# Designing a Minibinder Against a DUF4242 Domain-Containing Protein

The target is a DUF4242 domain-containing protein from Bacteria: MSLYIIVHSLKVSSEQFSAAMQSEAVPELAKAMSSGATPAKCLKSWNPLPYGKTDTFICLWEANNPSDIEATLGPDMLGMITCDPMQVDEIDWADVAKAAI

The starting binder has 76 residues: MKVESYEEALEIVKKRYLKVGYSEKKAEKLAKKGLDAYKKHYKEKNGEEEEEYGYIIEFTKFGLFIRVFKLKEKNN

Computed backbone of the complex, before any changes:
Amino acid sequence: MSLYIIVHSLKVSSEQFSAAMQSEAVPELAKAMSSGATPAKCLKSWNPLPYGKTDTFICLWEANNPSDIEATLGPDMLGMITCDPMQVDEIDWADVAKAAI
Amino acid sequence: MKVESYEEALEIVKKRYLKVGYSEKKAEKLAKKGLDAYKKHYKEKNGEEEEEYGYIIEFTKFGLFIRVFKLKEKNN
Repeated sequence: MSLYIIVHSLKVSSEQFSAAMQSEAVPELAKAMSSGATPAKCLKSWNPLPYGKTDTFICLWEANNPSDIEATLGPDMLGMITCDPMQVDEIDWADVAKAAI
Repeated sequence: MKVESYEEALEIVKKRYLKVGYSEKKAEKLAKKGLDAYKKHYKEKNGEEEEEYGYIIEFTKFGLFIRVFKLKEKNN
């Protein structure tokens, strides 16, 4: 399993995307990911839309490869957002500080 | 929707990619990759075996949900 950051660009208006993200289906996807029913798993998202950045939504994913992320997102999400995963390593600066003690 | 063949499942998922605006070629590629990813994931969780598989494909308000299941084992 590897970590991926995705800076999604919206293909639809921020209002349309926000409405989709407020749907009752979001808790269902979250349960499916946490129970291991999906090929990949979204760990965190950062939503800048309320703060004036109207074309971006950011996610951290755990996956074996990028195509598993696309598979988990599915056609409806991929119709609304781009998906170009960037593999990353995580730096936890608290851990770095602890190692200096 | 429950189907018992890979080809039926592939066509259902491909049609949804077409509906959201992908080309024929891209829709087929994405549908195949997506369905194969779910099948592989199921096999890895449940122990890889040579089995026949069925598929449950549901389009929710949020998107696509796929579940893979084993078909009834054959008696031979």

The target's site is formed by helices and the loops beside them. Much of it is nonpolar, including Ala25, Leu29, Pro39, Pro75 and Leu78. Charge is sparse: Glu28, Glu70 and Asp76 are acidic, and Lys11 is basic. The binder meets it with two helices, a strand and nearby loops. Its Arg16 pairs with the target's Asp76, and its Lys45 bonds to the backbone of Ser35 and Gly36.

The structures and binding effects below are all computed: sensible guesses, not measurements.

## Histidine in place of Tyr17

Tyr17, on the binder's first helix, lies against the target's Gly74, Pro75 and Leu78. Is histidine in place of Tyr17 likely to hurt the interaction with the target?

Yes, it is predicted to weaken it, and the starting design remains the current lead. The mutant has no reliable placement, so its new contacts can't be read. Histidine is smaller and more polar than tyrosine, which probably suits this nonpolar patch less well.

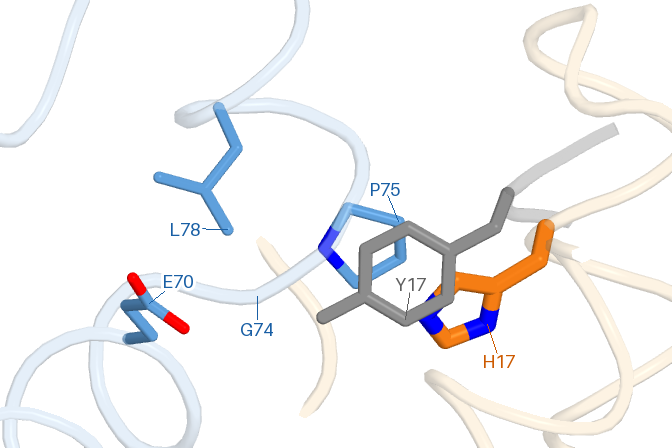
Histidine in place of Tyr17, with the old side chain in gray, the new one in orange and the target's Glu70, Gly74, Pro75 and Leu78 in blue. Each close-up shows one of several predicted models, with close polar atoms joined by dashes; the discussion ignores those that don't recur across predictions.

## Alanine in place of Phe62

Phe62 sits in a binder loop, against the target's Met21, Ala25, Val26 and Met77. Determine whether binding rises after alanine replaces it.

Yes, it is predicted to rise by a large margin, and this mutant becomes the current lead. Ala62 still meets the target's Ala25 and Val26 and adds Leu29, while the binder's Leu64 gains a backbone hydrogen bond with Thr72. The bulky ring may have kept this region from settling closely.

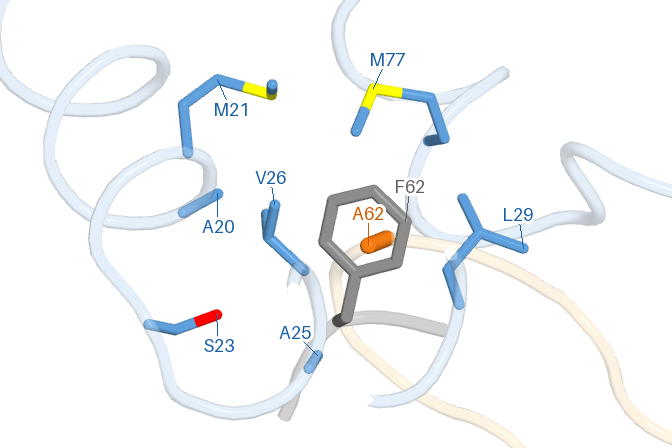
Alanine in place of Phe62, near the target's Ala20, Met21, Ser23, Ala25, Val26, Leu29 and Met77.

## Aspartate in place of Glu52

Glu52 lies in a binder loop and has no steady contact with the target. Identify the impact of aspartate in place of Glu52 on binding strength.

Predicted binding strength is essentially unaffected, and the current lead stays. Asp52 makes no steady contact either. The change keeps the negative charge and shortens the side chain away from the interface, so a small effect is unsurprising.

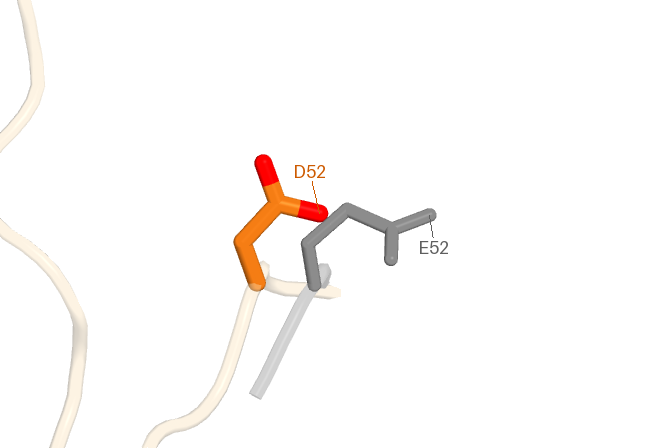
Aspartate in place of Glu52, with no target residue close enough to be drawn.

## Aspartate in place of Lys33, serine in place of Thr60, phenylalanine in place of Ala62, valine in place of Leu64

In the current lead, Lys33 only grazes the target's Ser67 and Ala71, and Thr60 grazes Ala25 and Asp76. Ala62 rests on Ala25, Val26 and Leu29. Leu64 covers Gly74 and Pro75, and its backbone bonds with Thr72 and Leu73. Is the four-change mutant an improvement or a regression?

It is a predicted regression, so the current lead stays. Phe62 regains the target's Met21 and Met77, but Val64 loses both backbone bonds. Asp33 has no steady contact, and Ser60 touches the target only lightly. The loss of the strand's bonds may contribute, though the four changes can't be separated.

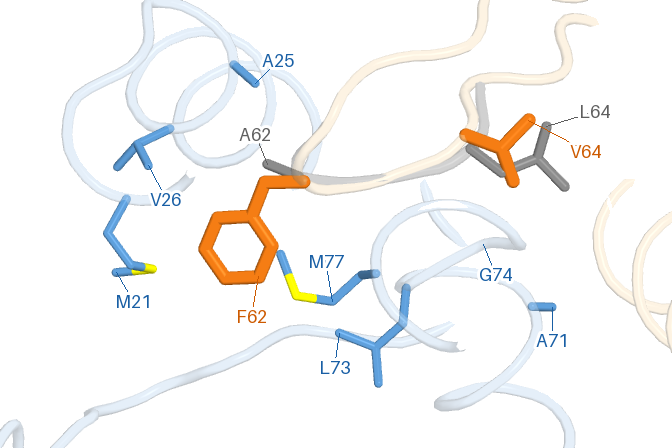
Phenylalanine in place of Ala62 and valine in place of Leu64, near the target's Met21, Ala25, Val26, Ala71, Leu73, Gly74 and Met77.

## Arginine in place of Tyr17, threonine in place of Val20, methionine in place of Phe59, methionine in place of Lys61

Tyr17 covers the target's Gly74, Pro75 and Leu78; Val20 touches Pro75 and Gly79; Phe59 meets Pro75; Lys61 lies along Ala20. What is the net effect on binding when all four change?

The prediction is a large net loss, and the current lead stays. No dependable placement emerges, so the new contacts are unknown. Two aromatic rings leave a largely nonpolar patch, a plausible but unproven cause.

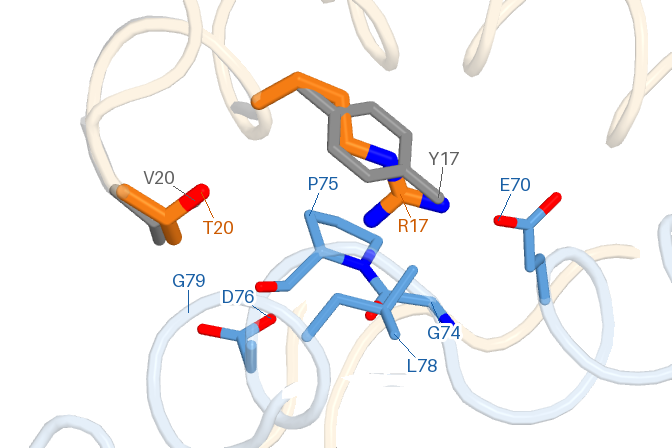
Arginine in place of Tyr17 and threonine in place of Val20, laid onto the earlier design's pose, with the target's Glu70, Gly74, Pro75, Asp76, Leu78 and Gly79.

## Lysine in place of Tyr17, methionine in place of Tyr22, tyrosine in place of Leu30, alanine in place of Tyr38

Tyr17 keeps the contacts just described. Tyr22 hydrogen-bonds to the target's Lys11 and to the backbone of Leu78, which it also covers. Leu30 lies against Glu70, and Tyr38 against Thr38 and Pro39. Are these changes together likely to hurt the interaction?

Yes, they are predicted to hurt it badly, and the current lead stays. Again the mutant can't be placed with confidence. Three tyrosines are lost at once, and methionine can't replace Tyr22's side-chain hydrogen bonds, but the share of each change is unknown.

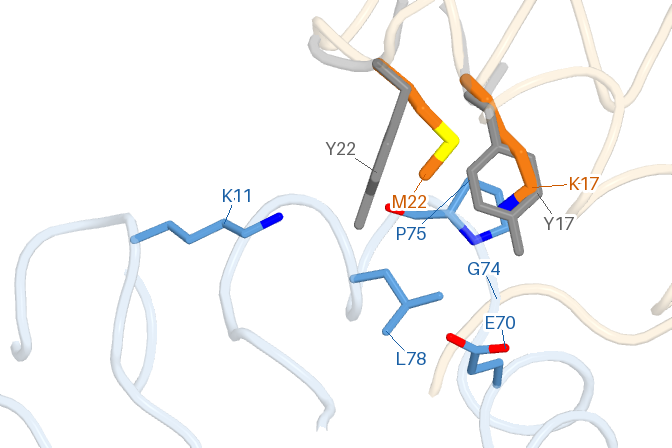
Lysine in place of Tyr17 and methionine in place of Tyr22, laid onto the earlier design's pose, with the target's Lys11, Glu70, Gly74, Pro75 and Leu78.

## Valine in place of Gly34, phenylalanine in place of Tyr38, serine in place of Lys61, proline in place of Phe65

Gly34 grazes the target's Ala71, Tyr38 covers Thr38 and Pro39, Lys61 lies along Ala20, and Phe65 rests on Glu28 and Leu29. Determine whether binding rises after these four changes.

No, it is predicted to fall, and the current lead stays. The binder shifts on the target. Val34 meets Ala71 and Phe38 reaches Ala32, Ala37 and Thr38, but Pro65 has no steady contact and Ser61 only a light one. Tyr22 swaps its bonds at Lys11 and Leu78 for one to Glu70, and His41 loses its bond to the backbone of Gly36. Proline often disrupts strands, so it may play a part.

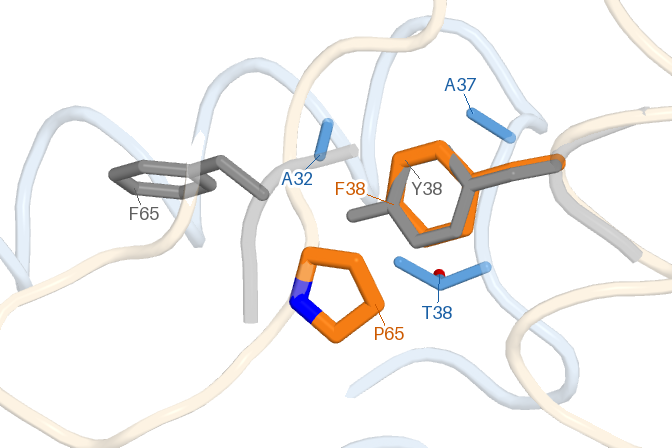
Phenylalanine in place of Tyr38 and proline in place of Phe65, with the old binder laid onto the new pose, near the target's Ala32, Ala37 and Thr38.

## Valine in place of Tyr17, leucine in place of Tyr22, threonine in place of Ala62, methionine in place of Leu64

All four positions touch the target in the current lead: Tyr17 at Gly74, Pro75 and Leu78; Tyr22 at Lys11 and Leu78; Ala62 at Ala25, Val26 and Leu29; Leu64 at Gly74 and Pro75, with backbone bonds to Thr72 and Leu73. Identify the impact of the combined changes on binding strength.

Predicted binding strength drops sharply, and the current lead stays. The mutant's position is too uncertain to give contacts. Valine and leucine are nonpolar but lack tyrosine's ring and hydroxyl, which may matter here; the group hides each individual effect.

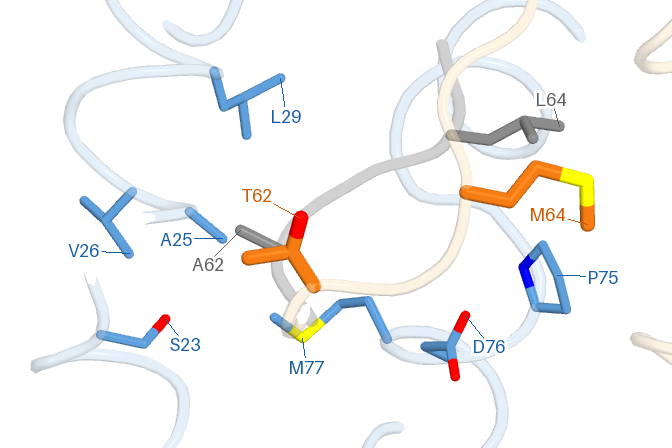
Methionine in place of Leu64 and threonine in place of Ala62, laid onto the earlier design's pose, with the target's Ser23, Ala25, Val26, Leu29, Pro75, Asp76 and Met77.

## Tryptophan in place of Phe65

Phe65, on the binder's third strand, rests on the target's Glu28 and Leu29. In terms of binding, is the tryptophan mutant an improvement or a regression?

It is a predicted regression, and the current lead stays. Trp65 meets the target's Ala32 instead of Glu28 and Leu29, and the binder's Tyr22 loses its hydrogen bond to Lys11. The larger ring system probably doesn't fit where phenylalanine did.

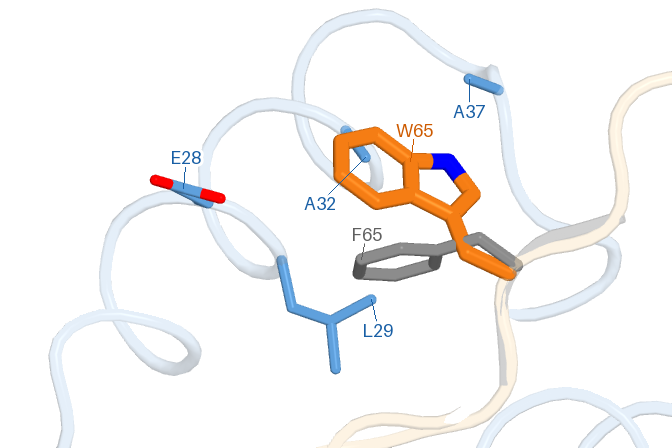
Tryptophan in place of Phe65, near the target's Glu28, Leu29, Ala32 and Ala37.

## Histidine in place of Gly34

Gly34, on the binder's second helix, only brushes the target's Ala71. What is the net effect on binding when histidine replaces it?

There is no clear net effect in the prediction, and the current lead stays. His34 lies against Ala71 and hydrogen-bonds to its backbone, while the binder's Lys33 pairs with Glu70. In exchange, Tyr17 loses Gly74 and Leu78, and Val20 loses Gly79. The gains and losses may roughly cancel.

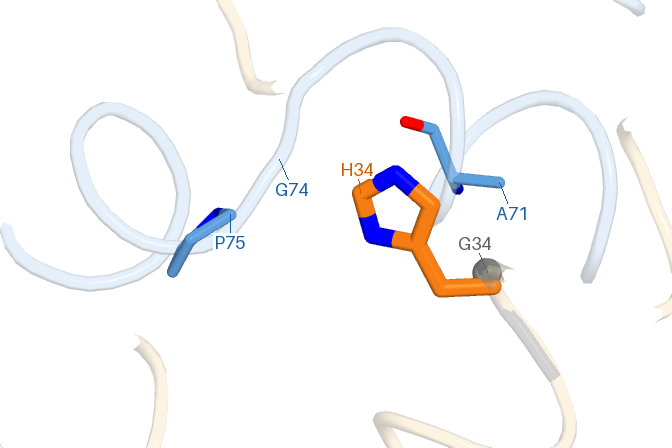
Histidine in place of Gly34, near the target's Ala71, Gly74 and Pro75.

## Tyrosine in place of Phe59

Phe59, on the binder's second strand, lies against the target's Pro75. Is tyrosine in place of Phe59 likely to hurt the interaction?

Yes, the predicted loss is large, and the current lead stays. Tyr59 has no steady contact, and Leu64 loses both backbone bonds to the target. New contacts from Lys33 to Glu70 and from Tyr38 to Ala71 don't make up for this. The added hydroxyl is polar and takes space, so it may be poorly tolerated here.

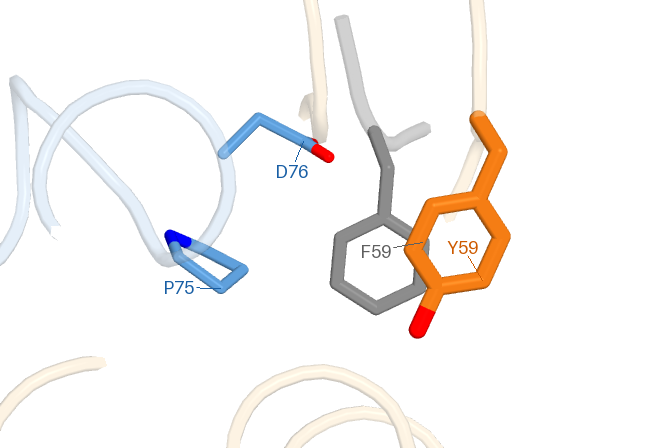
Tyrosine in place of Phe59, near the target's Pro75 and Asp76.

## Lysine in place of Leu30, glutamate in place of Lys33, phenylalanine in place of Ala62, proline in place of Leu64

Leu30 lies against the target's Glu70, and Lys33 grazes Ser67 and Ala71. Ala62 rests on Ala25, Val26 and Leu29, and Leu64 holds its backbone bonds to Thr72 and Leu73 while covering Gly74 and Pro75. Determine whether binding rises after these changes.

No, it is predicted to fall, and the current lead stays. Lys30 forms a salt bridge with Glu70, but Glu33 brings a like charge near the same residue. Phe62 recovers Met21 and Met77; Pro64 reaches Ala32 but loses the backbone bonds, and Phe65 loses Glu28 and Leu29. One favorable charge pair evidently doesn't rescue the group.

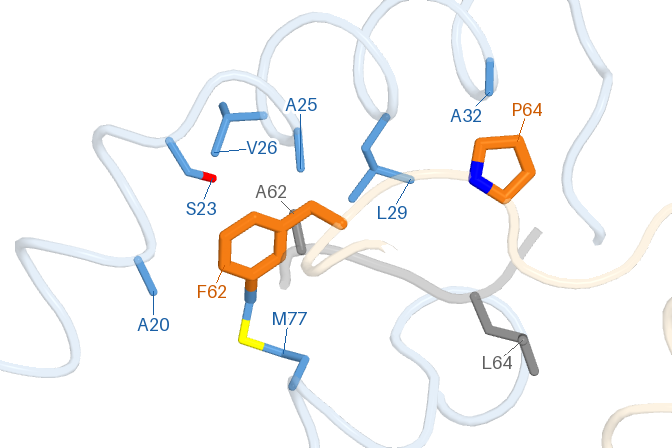
Phenylalanine in place of Ala62 and proline in place of Leu64, near the target's Ala20, Ser23, Ala25, Val26, Leu29, Ala32 and Met77.

## Tyrosine in place of Ala37

The binder's Ala37, on its second helix, sits against the target's Pro39. Identify the impact of tyrosine in place of this alanine on binding strength.

Predicted binding strength decreases, and the current lead stays. Tyr37 makes more local contacts, covering the target's Ala37, Thr38 and Pro39 and bonding to the backbone of Gly36 and Thr38. Elsewhere, Tyr17 loses Leu78, and Tyr22 trades its bonds at Lys11 and Leu78 for one to Glu70. The added bulk may disturb the first helix's better contacts.

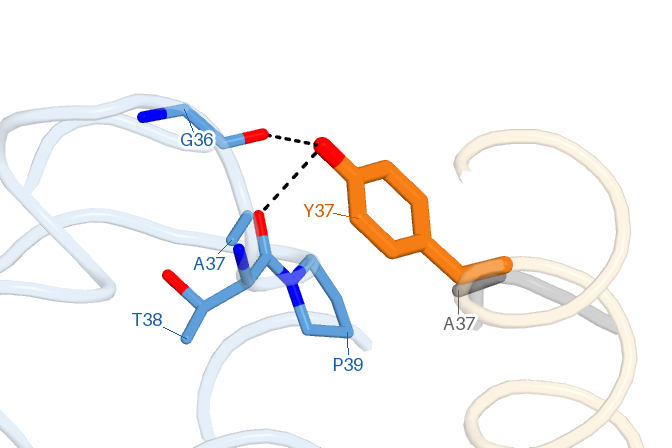
Tyrosine in place of the binder's Ala37, with the old binder laid onto the new pose, near the target's Gly36, Ala37, Thr38 and Pro39.

## Arginine in place of Tyr22

Tyr22 hydrogen-bonds to the target's Lys11 and to the backbone of Leu78, and lies against Leu78. Is the arginine mutant an improvement or a regression?

It is a predicted regression, and the current lead stays. Arg22 loses these contacts and places its positive charge near Lys11, which is also positive. Repulsion is a likely contributor.

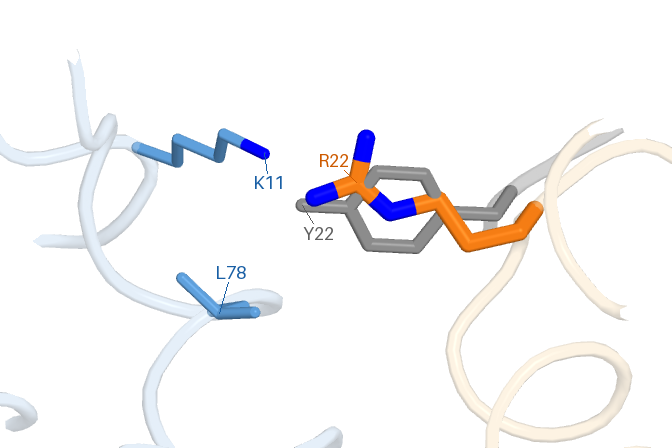
Arginine in place of Tyr22, near the target's Lys11 and Leu78.

## Methionine in place of Leu30

Leu30, on the binder's second helix, lies against the target's Glu70. What is the net effect on binding when methionine replaces it?

The prediction shows no clear net effect, and the current lead stays. Met30 keeps the contact with Glu70, and Lys33 gains a salt bridge there. Tyr22 loses its contacts with Lys11 and Leu78, however, and the contacts don't explain why this costs so little.

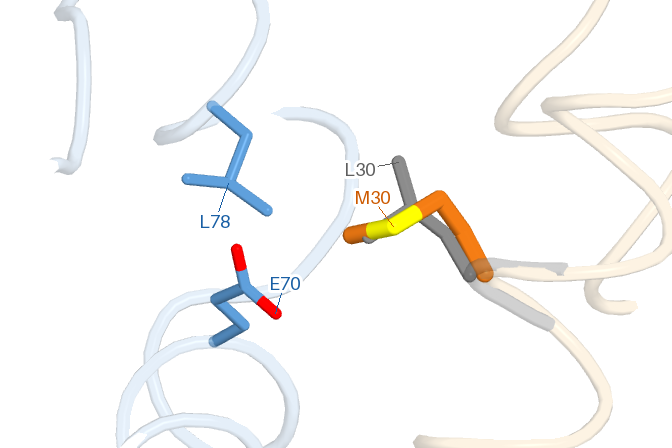
Methionine in place of Leu30, near the target's Glu70 and Leu78.

## Lysine in place of Val20, tryptophan in place of Tyr38, tryptophan in place of Gly63, lysine in place of Phe65

Val20 touches the target's Pro75 and Gly79, Tyr38 covers Thr38 and Pro39, Gly63 brushes Thr72 and Leu73, and Phe65 rests on Glu28 and Leu29. Are these four changes likely to hurt the interaction?

No, they are predicted to help, and this mutant becomes the current lead. Lys20 forms a salt bridge with Asp76. Trp38 keeps its neighbors and bonds to the backbone of Ala71. Trp63 spreads over Ala25, Glu28, Leu29, Ala32 and Thr38 and bonds to the backbone of Ala25, while Lys65 has no steady contact. The new charge pair and aromatic cover are plausible reasons, but the group doesn't show which change matters most.

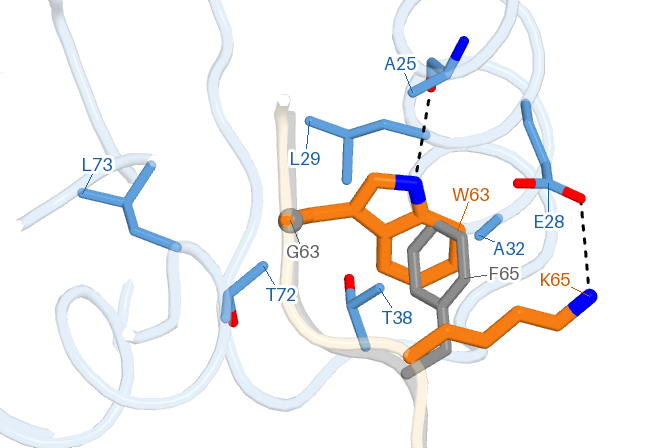
Tryptophan in place of Gly63 and lysine in place of Phe65, near the target's Ala25, Glu28, Leu29, Ala32, Thr38, Thr72 and Leu73.

## Phenylalanine in place of Lys65

Lys65 has no steady contact in the current lead. Determine whether binding rises after phenylalanine returns here.

No, it is predicted to fall steeply, and the current lead stays. Phe65 does touch the target's Glu28, Leu29 and Ala32, but Lys61 loses Ala20 and Ala62 loses Ala25. Trp63 already covers those same three residues, so two large aromatic groups may crowd each other.

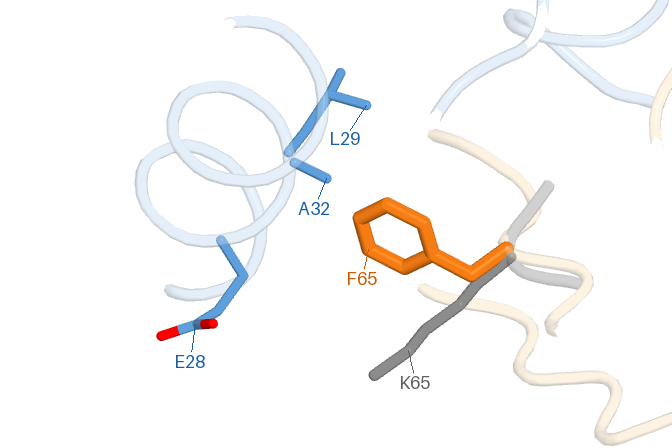
Phenylalanine in place of Lys65, near the target's Glu28, Leu29 and Ala32.

## Valine in place of Lys20

Lys20 pairs with the target's Asp76 and lies along Pro75. Identify the impact of valine in place of Lys20 on binding strength.

Predicted binding strength decreases greatly, and the current lead stays. Val20 touches only Gly79, the binder shifts, and Phe59 loses Pro75. Valine has no charge to offer Asp76, which probably accounts for part of the loss.

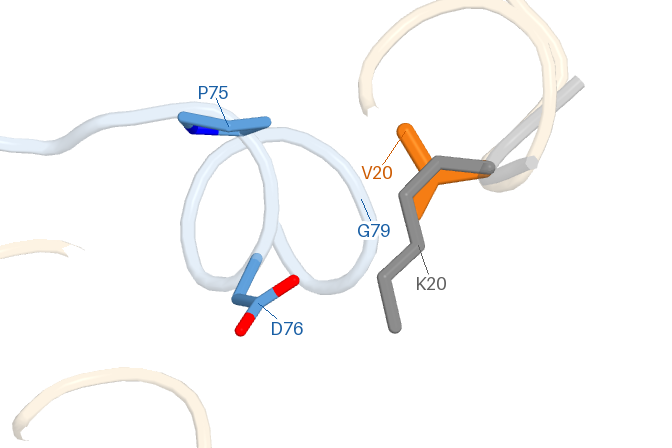
Valine in place of Lys20, near the target's Pro75, Asp76 and Gly79.

## Leucine in place of His41

His41, on the binder's second helix, covers the target's Ala37, Thr38 and Pro39 and hydrogen-bonds to the backbone of Gly36 and Thr38. Is the leucine mutant an improvement or a regression?

It is a predicted improvement, and it becomes the current lead. Leu41 gives up both hydrogen bonds but keeps the contacts with Ala37, Thr38 and Pro39, while Leu30 regains Glu70. A nonpolar side chain probably suits this mostly nonpolar spot better.

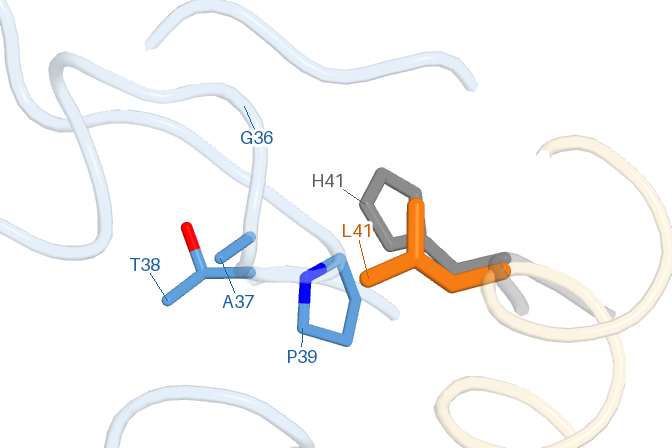
Leucine in place of His41, near the target's Gly36, Ala37, Thr38 and Pro39.

## The final design

The last lead is the overall best, predicted to bind far better than the start: MKVESYEEALEIVKKRYLKKGYSEKKAEKLAKKGLDAWKKLYKEKNGEEEEEYGYIIEFTKAWLKIRVFKLKEKNN

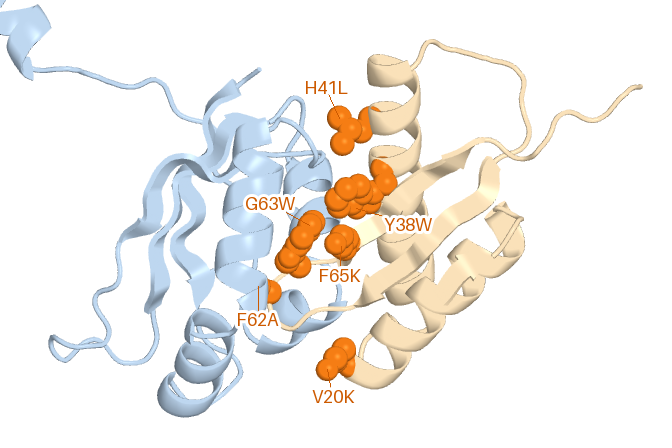
The whole final complex, with the target in pale blue, the binder in pale orange and the side chains that differ from the start as orange spheres.

## What this target wants from a binder

The predictions favor a first helix that offers both an aromatic ring and positive charge. Tyr17 serves the target's Gly74, Pro75 and Leu78: histidine alone is worse, and arginine, lysine and valine all appear in losing groups. Lysine at 20 suits Asp76, and reverting it alone is costly. Arg16 pairs with the same aspartate but is never varied. At 22, tyrosine suits Lys11 and Leu78, whereas arginine brings an unwelcome like charge.

On the second helix, position 37 favors a small residue and position 41 a nonpolar one. Tryptophan at 38 belongs to a successful group, so its own value is uncertain. Leucine and methionine at 30 perform alike.

Phe59 should stay free of a hydroxyl. Position 62 favors alanine over phenylalanine, while position 64 seems to matter for its backbone bonds to Thr72 and Leu73, though it is only ever changed in groups. Tryptophan at 63 offers broad cover over Ala25, Glu28, Leu29 and Ala32, and with it in place, lysine at 65 is strongly favored over phenylalanine.

The main things to avoid are bulk at 37 and 62, like charges near Lys11 or Glu70, and loss of the ring at 17. New contacts alone are a poor guide: tyrosine at 37 and phenylalanine at 65 both gain them locally, yet are predicted to weaken binding.